# Designing a nanobody against a DUF2239 protein

The target is a DUF2239 domain-containing protein from Pseudomonadota.

Target sequence: MNDPLKAPHALFEGSWLLVRGELRDVVREAVARAGTGADGRPLLLLDDRSGQSVDLDLRGDAAQVLERLRARFPPADAAAVPATRERGRPRLGVVAREVTLLPRHWEWLAAQPGGASAALRRLVEQARRADDGAGDLRQRREAQYRAMLALAGDLPGFEDASRALFAGDAAGFAAHLRQWPGDVGNYLASLSANDAG

Starting nanobody, numbered sequentially: EVQLQESGGGLVQAGGSLRLSCAASGSIFINNTMGWYRQAPGKQREVVAVISANGETYYVDSVKGRFTISRDNAKNTVYLQMNSLKPEDTAVYYCNVRYFYSPRYDEWGKGTLVTVSS

Backbone model:
């Protein structure tokens, strides 16, 4: 079970990364900075995984802020789904269902190694793997774009950097990131490498 | 793993100067933001100054114009020149490196005590 207060976040003041770590720790820092009388530079709290900014009500002490923040997340599995039954048949783990395809599709499937059923399982599995990979890449690009908009949306070169990002132009994107002030470029570059290191 | 070693702390009269140094062991210095933080007794640790890999600097308002952060990438060293010191600058000063690509988000030195007498 993932504790939402342990999810990785980043706290920015202008272009400067003040703290990065678990949401609970980042919120404590945000509250502390609000309490020091530090002036008018806005704090920006970003979710590392989604790139979304998190609006915080910083009234009170850190415990009060964290309690309000925890209440915004759904409780863990409060409506339990009934346990699934054990498999009733010990055959290969497949389930029969009726499908309708064009006659030429059936002819092609029947000619494949292992017959139509085996061929269809292979094709579905291949499509699932490809779709999962494309979906992950899309999600990472969207997270980078959201964070980039929040941190650099009014900076020169934002639109060119966005075009490079979505065109898959890694070298061009990196070149734009290096031109931005403070920690903005390094932070945004790090979102590409979150999973791989 | 990066190890950070601060030096240069000590006792100084108000209005005086000190220069803190922080030597980093390891090769990741040039791509990371380095900084100085301080903690007075009974208070939370606070930022004093940071310097990006590109040489841009940030200072907390209470030290602007008096403190200067700099880095020497060839020596893996970050410095804090502290001028016009005040008694309220008394604290343990910590060196920090901020990682962007590590499971650890930062690394801290052991600290060096600065005491400013009135």

Every structure and binding outcome here is predicted by computation, and none is measured.

## CDR2 and its neighboring loops

What does S52->V + F100->I + Y101->F do to the binder? In CDR2, S52 rests against target W16. In CDR3, F100 touches target L17, D183, N186 and Y187, and Y101 touches target A189, S190 and A193.

The combination is computed to be unfavorable, and the starting design remains the parent sequence. No reliable binding geometry emerges, so the contacts cannot explain the loss.

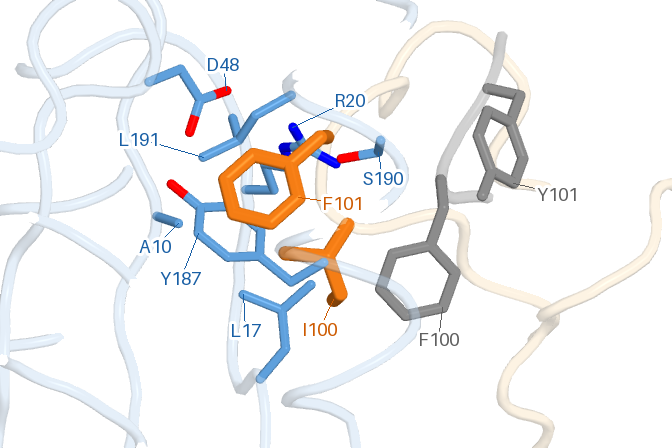
Binder Y101->F and F100->I overlaid on the earlier complex near target L17, Y187 and S190, with old side chains gray, new ones orange and target residues blue. These views use one predicted model apiece and draw its polar contacts as dashes; a bond that most other predictions lack is treated as absent in the text.

How does I28->T + N31->D + S52->G + Y101->A fare? In CDR1, I28 has no lasting contact and N31 grazes target N186. Binder S52 and Y101 sit as before.

This round comes out ahead in the prediction and becomes the parent sequence. T28 stays free, D31 still grazes target N186, G52 only brushes target W16, and A101 gives up the tyrosine's contacts. Binder R98 gains a salt bridge to target D183. Smaller side chains may let the loops settle better, though no single change can be credited.

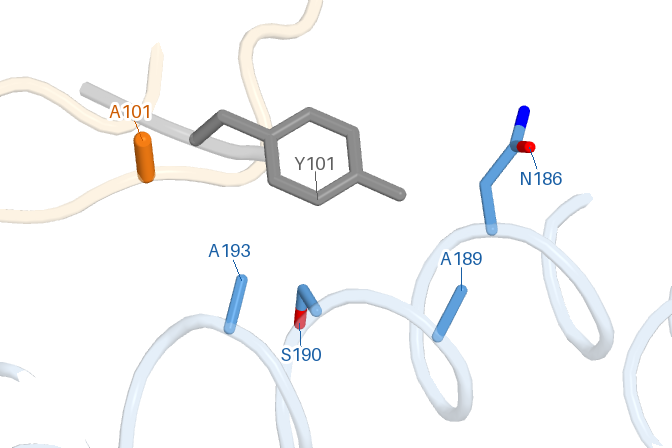
Binder Y101->A beside target N186, A189, S190 and A193.

What follows from E56->G? This CDR2 glutamate lies against target W16 and P181 and hydrogen-bonds to the backbone of target G182.

The predicted effect is strongly negative, and the parent sequence stays. The variant has no dependable placement. Glycine removes the side chain and loosens the loop, so it probably cannot hold this patch.

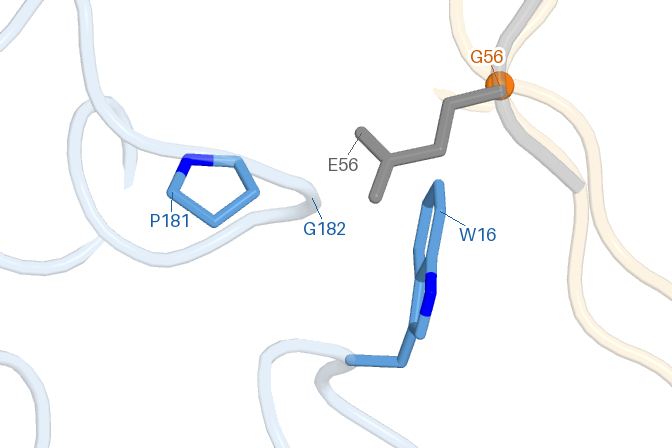
Binder E56->G overlaid on the earlier complex, with target W16, P181 and G182.

What about D31->S + V50->L + G52->I + Y58->R? Binder D31 skims target N186, while V50 leans on target W16 and G52 brushes it. In CDR2, Y58 hydrogen-bonds to target E13 and R33 and lies against target E13, W16 and L18.

The set is expected to reduce affinity sharply and is dropped. No convincing complex forms in the model. Crowding around target W16 and an arginine near target R33 are plausible causes, but the round cannot separate them.

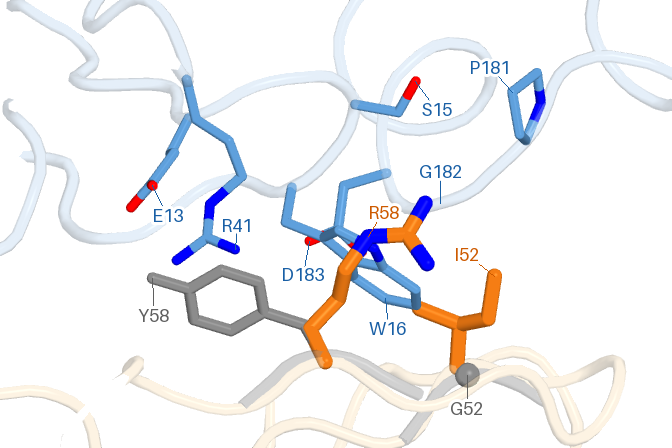
Binder Y58->R and G52->I overlaid on the earlier complex near target E13, W16 and R41.

## CDR3 and the surrounding contacts

What happens with R104->Y, at a CDR3 position with no lasting target contact?

The change is computed to be favorable and enters the parent sequence. Y104 settles against target R20 and S190, and the binder shifts. Binder D31 gains a salt bridge to target R178, and binder T33 a hydrogen bond to target N186. Binder F100 leaves target L17, D183 and Y187 and reaches target A174. An aromatic ring probably suits the surface beside target R20 better than another positive charge.

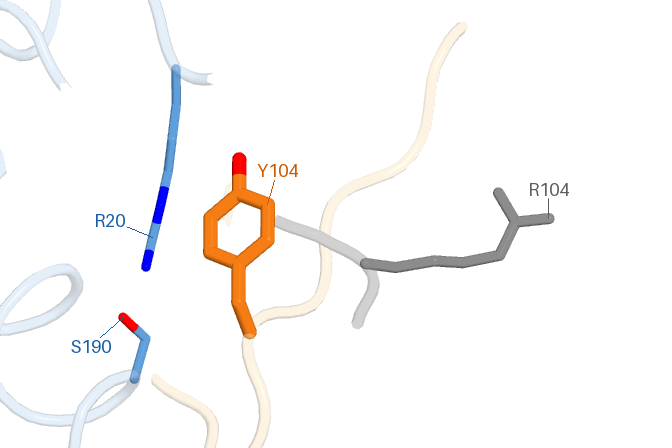
Binder R104->Y near target R20 and S190, with the old binder overlaid on the new complex.

How does the prediction respond to Y99->P? This CDR3 tyrosine only grazes target N186.

The variant comes out far behind and is set aside. P99 also grazes target N186, and the backbone of binder R98 gains a hydrogen bond to that residue. However, binder T33 loses its bond to target N186, F100 leaves target A174, and Y104 leaves target R20. Proline restricts the backbone and may, in this sequence, pull neighbors out of position.

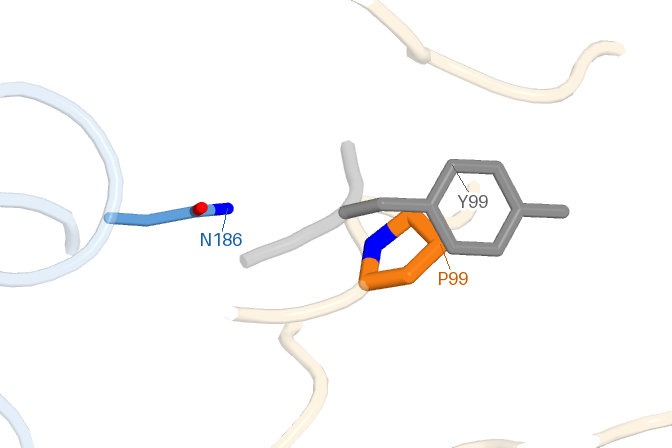
Binder Y99->P beside target N186.

What does G52->S do, restoring the original serine where glycine brushes target W16?

It is expected to reduce affinity greatly, so glycine stays. Serine touches target W16 more fully, but binder F100 slips from target A174 back to L17, D183 and Y187. The links from binder D31 to target R178 and binder T33 to target N186 disappear. Even a small side chain here seems to obstruct the shifted arrangement.

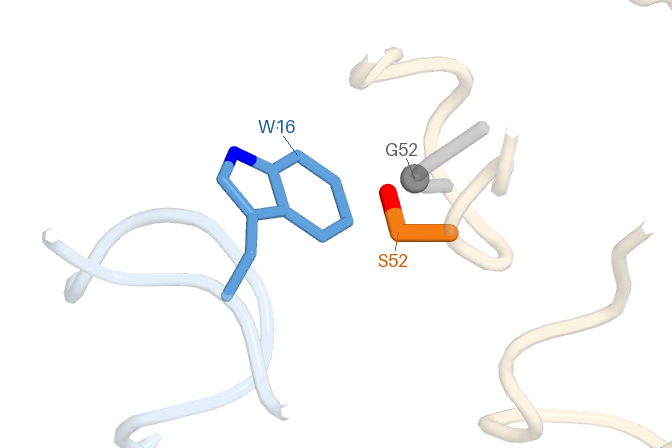
Binder G52->S beside target W16.

Where does D31->G + Y99->L + F100->V + Y104->W lead? Binder D31 pairs with target R178, Y99 skims target N186, and Y104 meets target R20 and S190. Binder F100 nestles among target A174, L177, R178, G185, N186 and A189.

The predicted effect is heavily negative, leaving the parent sequence unchanged. The binder cannot be placed reliably. Losing the salt bridge and shrinking the phenylalanine could both contribute.

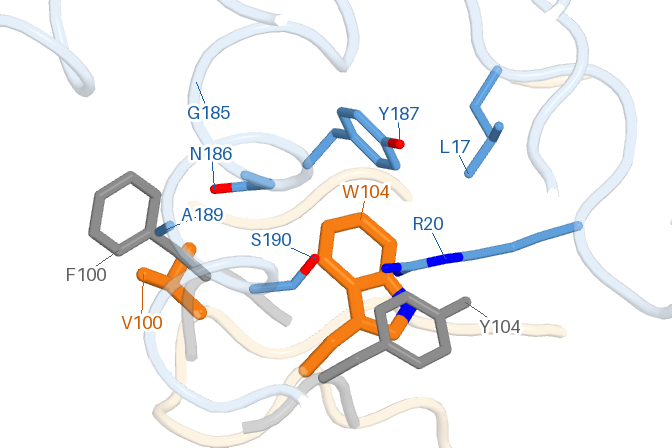
Binder Y104->W and F100->V near target R20, N186, A189 and S190.

## CDR2 and CDR3 together

What is the result of T57->Q + Y58->F + Y99->H + Y104->N? Binder T57 brushes target W16, and Y58 bonds to target E13 and R33. Y99 grazes target N186, and Y104 rests on target R20 and S190.

This round is computed to be highly unfavorable and is discarded. Q57 still brushes target W16. F58 keeps its ring contacts but lacks the hydroxyl for hydrogen bonding, while H99 and N104 make no lasting contact. Binder V60 reaches target R33, and F100 returns to target L17 and D183. Binder D31 loses target R178, and T33 loses target D183 and N186. The missing polar links probably outweigh the gains.

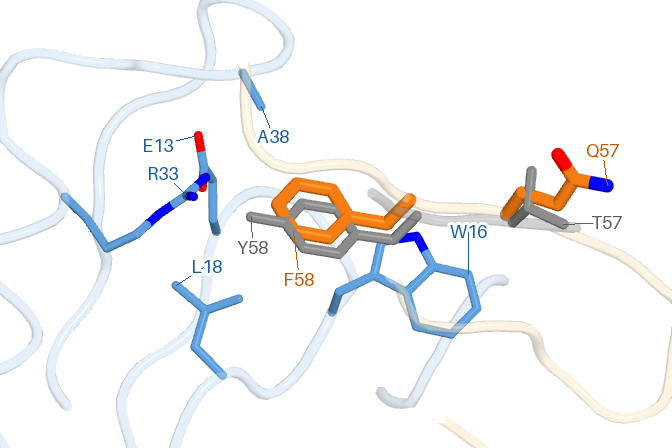
Binder Y58->F and T57->Q near target E13, W16, L18 and R33.

How does G52->S + Y99->H + P103->G compare? These binder residues lightly touch target W16, N186 and D195, respectively.

It comes out far behind in the prediction and is not kept. S52 presses on target W16, H99 has no stable contact, and the G103 backbone hydrogen-bonds to target R20. Binder D31, T33 and F100 lose their links to target R178, N186 and A174, respectively. Serine alone produced these same losses, making it a likely contributor.

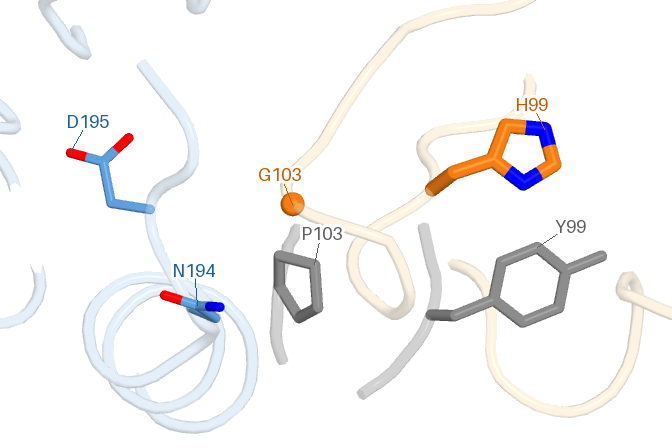
Binder P103->G and Y99->H near target N194 and D195.

What comes of Y99->P + P103->G + Y105->R, all in CDR3? Binder Y99 grazes target N186, P103 grazes target D195, and Y105 has no lasting contact in the parent sequence.

The trio is expected to enhance affinity, and all three changes are carried forward. G103 forms backbone-to-backbone hydrogen bonds with target S190 and S192. P99 still grazes target N186, and R105 stays free. The binder's R98 backbone bonds to target N186, and its Y104 moves from target R20 to N186. Glycine adds flexibility and an amide hydrogen that proline lacks, which may help the loop accommodate P99. Credit cannot be divided, but the effect of Y99->P evidently depends on its neighbors.

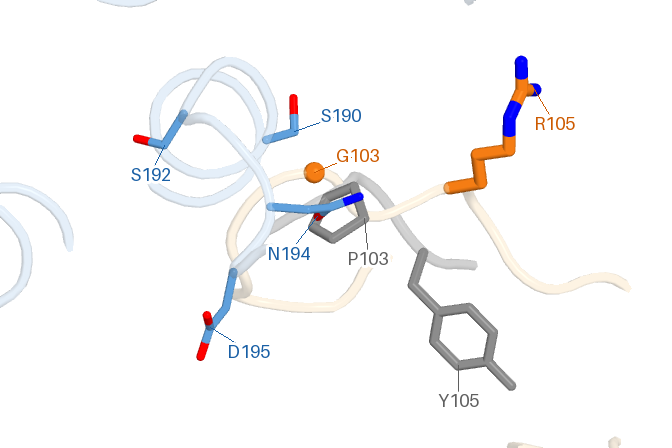
Binder P103->G and Y105->R near target S190, S192, N194 and D195.

What does Y58->K + R98->I + G103->H bring? Binder Y58 bonds to target E13 and R33, and G103 to target S190 and S192. In CDR3, R98 lies along target L17, bonds to its backbone, pairs with target D183 and makes a backbone bond to target N186.

The predicted effect is severely negative, and the parent sequence stands. No trustworthy arrangement is found. Three hydrogen-bonding positions change together, and isoleucine cannot form the salt bridge, but the blame cannot be apportioned.

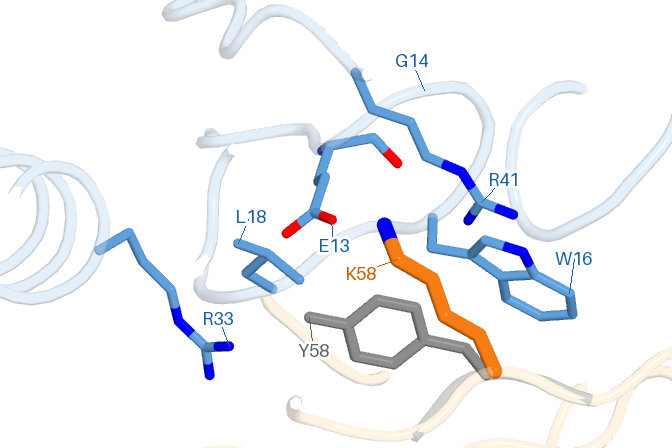
Binder Y58->K overlaid on the earlier complex near target E13, W16, L18 and R33.

What about Y58->E alone, replacing the tyrosine that touches target W16 and L18 and bonds to target E13 and R33?

The change is computed to be strongly unfavorable, and tyrosine is retained. The model finds no reliable fit. Glutamate might pair with target R33, but it removes the ring and puts like charge near target E13. Together with the arginine, lysine and phenylalanine rounds, this suggests that the site suits a neutral ring with a hydroxyl.

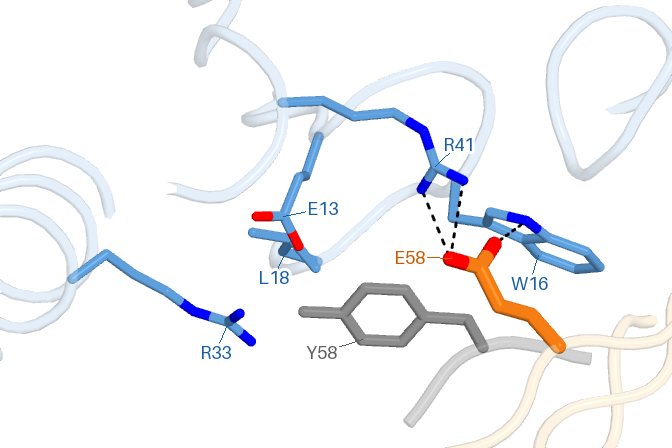
Binder Y58->E among target E13, W16, L18, R33 and R41.

How does G103->L affect the loop, where glycine bonds to the backbone of target S190 and S192?

It is expected to reduce affinity markedly and is rejected. L103 has no lasting contact. The binder's A101 backbone gains a bond to target N186, but F100 leaves target A174, Y104 leaves target N186, and framework Y37 loses its bond to the target L18 backbone. The close approach probably requires glycine's small size or flexibility.

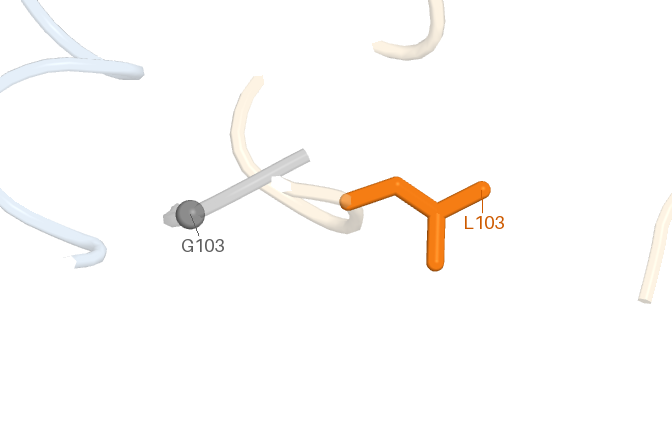
Binder G103->L, with the old binder overlaid on the new complex and no target residue near enough to draw.

What happens with D31->R + E56->P + G103->P + Y104->H? Binder D31 pairs with target R178, and E56 contacts target W16, P181 and G182. G103 bonds to target S190 and S192, and Y104 touches target N186 and S190.

The variant comes out far behind in the prediction and is not adopted. With no credible complex, the cause is uncertain. Arginine could repel target R178, and neither proline can donate a backbone hydrogen bond.

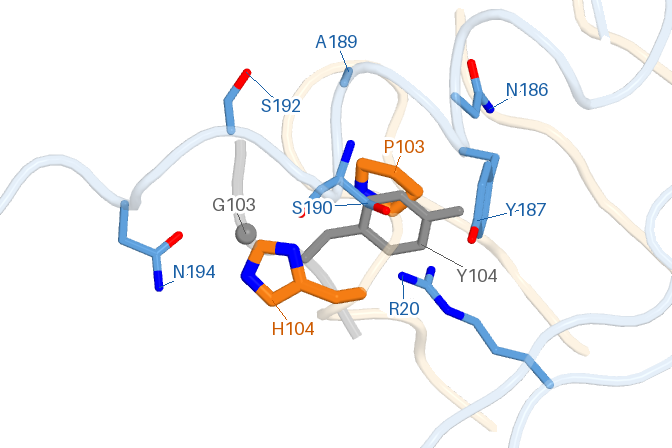
Binder G103->P and Y104->H overlaid on the earlier complex near target N186, S190 and S192.

## The complete interface

The best design carries I28->T + N31->D + S52->G + Y99->P + Y101->A + P103->G + R104->Y + Y105->R. It comes out far ahead of the start in the prediction, with a confidently modelled interface.

Its sequence: EVQLQESGGGLVQAGGSLRLSCAASGSTFIDNTMGWYRQAPGKQREVVAVIGANGETYYVDSVKGRFTISRDNAKNTVYLQMNSLKPEDTAVYYCNVRPFASGYRDEWGKGTLVTVSS

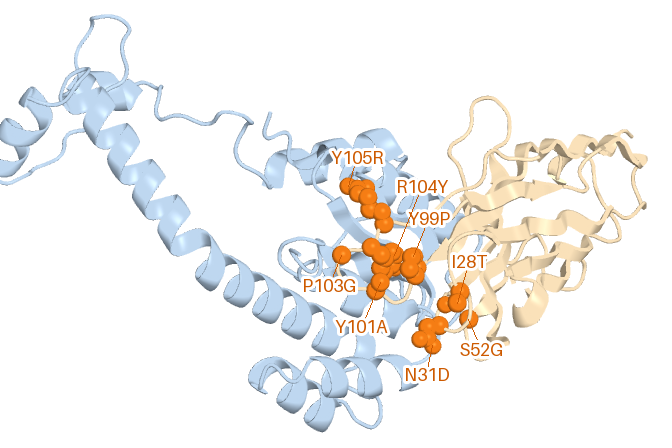
The final complex, with the target pale blue, the binder pale orange and the changed side chains as orange spheres.

Around target W16, the predictions favor binder Y58 for its ring and hydroxyl, E56 for its reach to target G182, and glycine at 52, with V50 alongside. Framework Y37 and V47 add contacts to target L18.

Along the target's helical surface, they favor binder F100 as a hydrophobic anchor, flexible G103 for backbone bonding and aromatic Y104. Binder D31 and R98 complement the charges of target R178 and D183, while T33 supplies hydrogen bonds. Support for D31, R98 and F100 comes from contacts and combined changes only.

The predictions argue against a side chain at binder position 52, glycine at 56, charge at 58, bulk at 103, and proline at 99 without accompanying loop changes.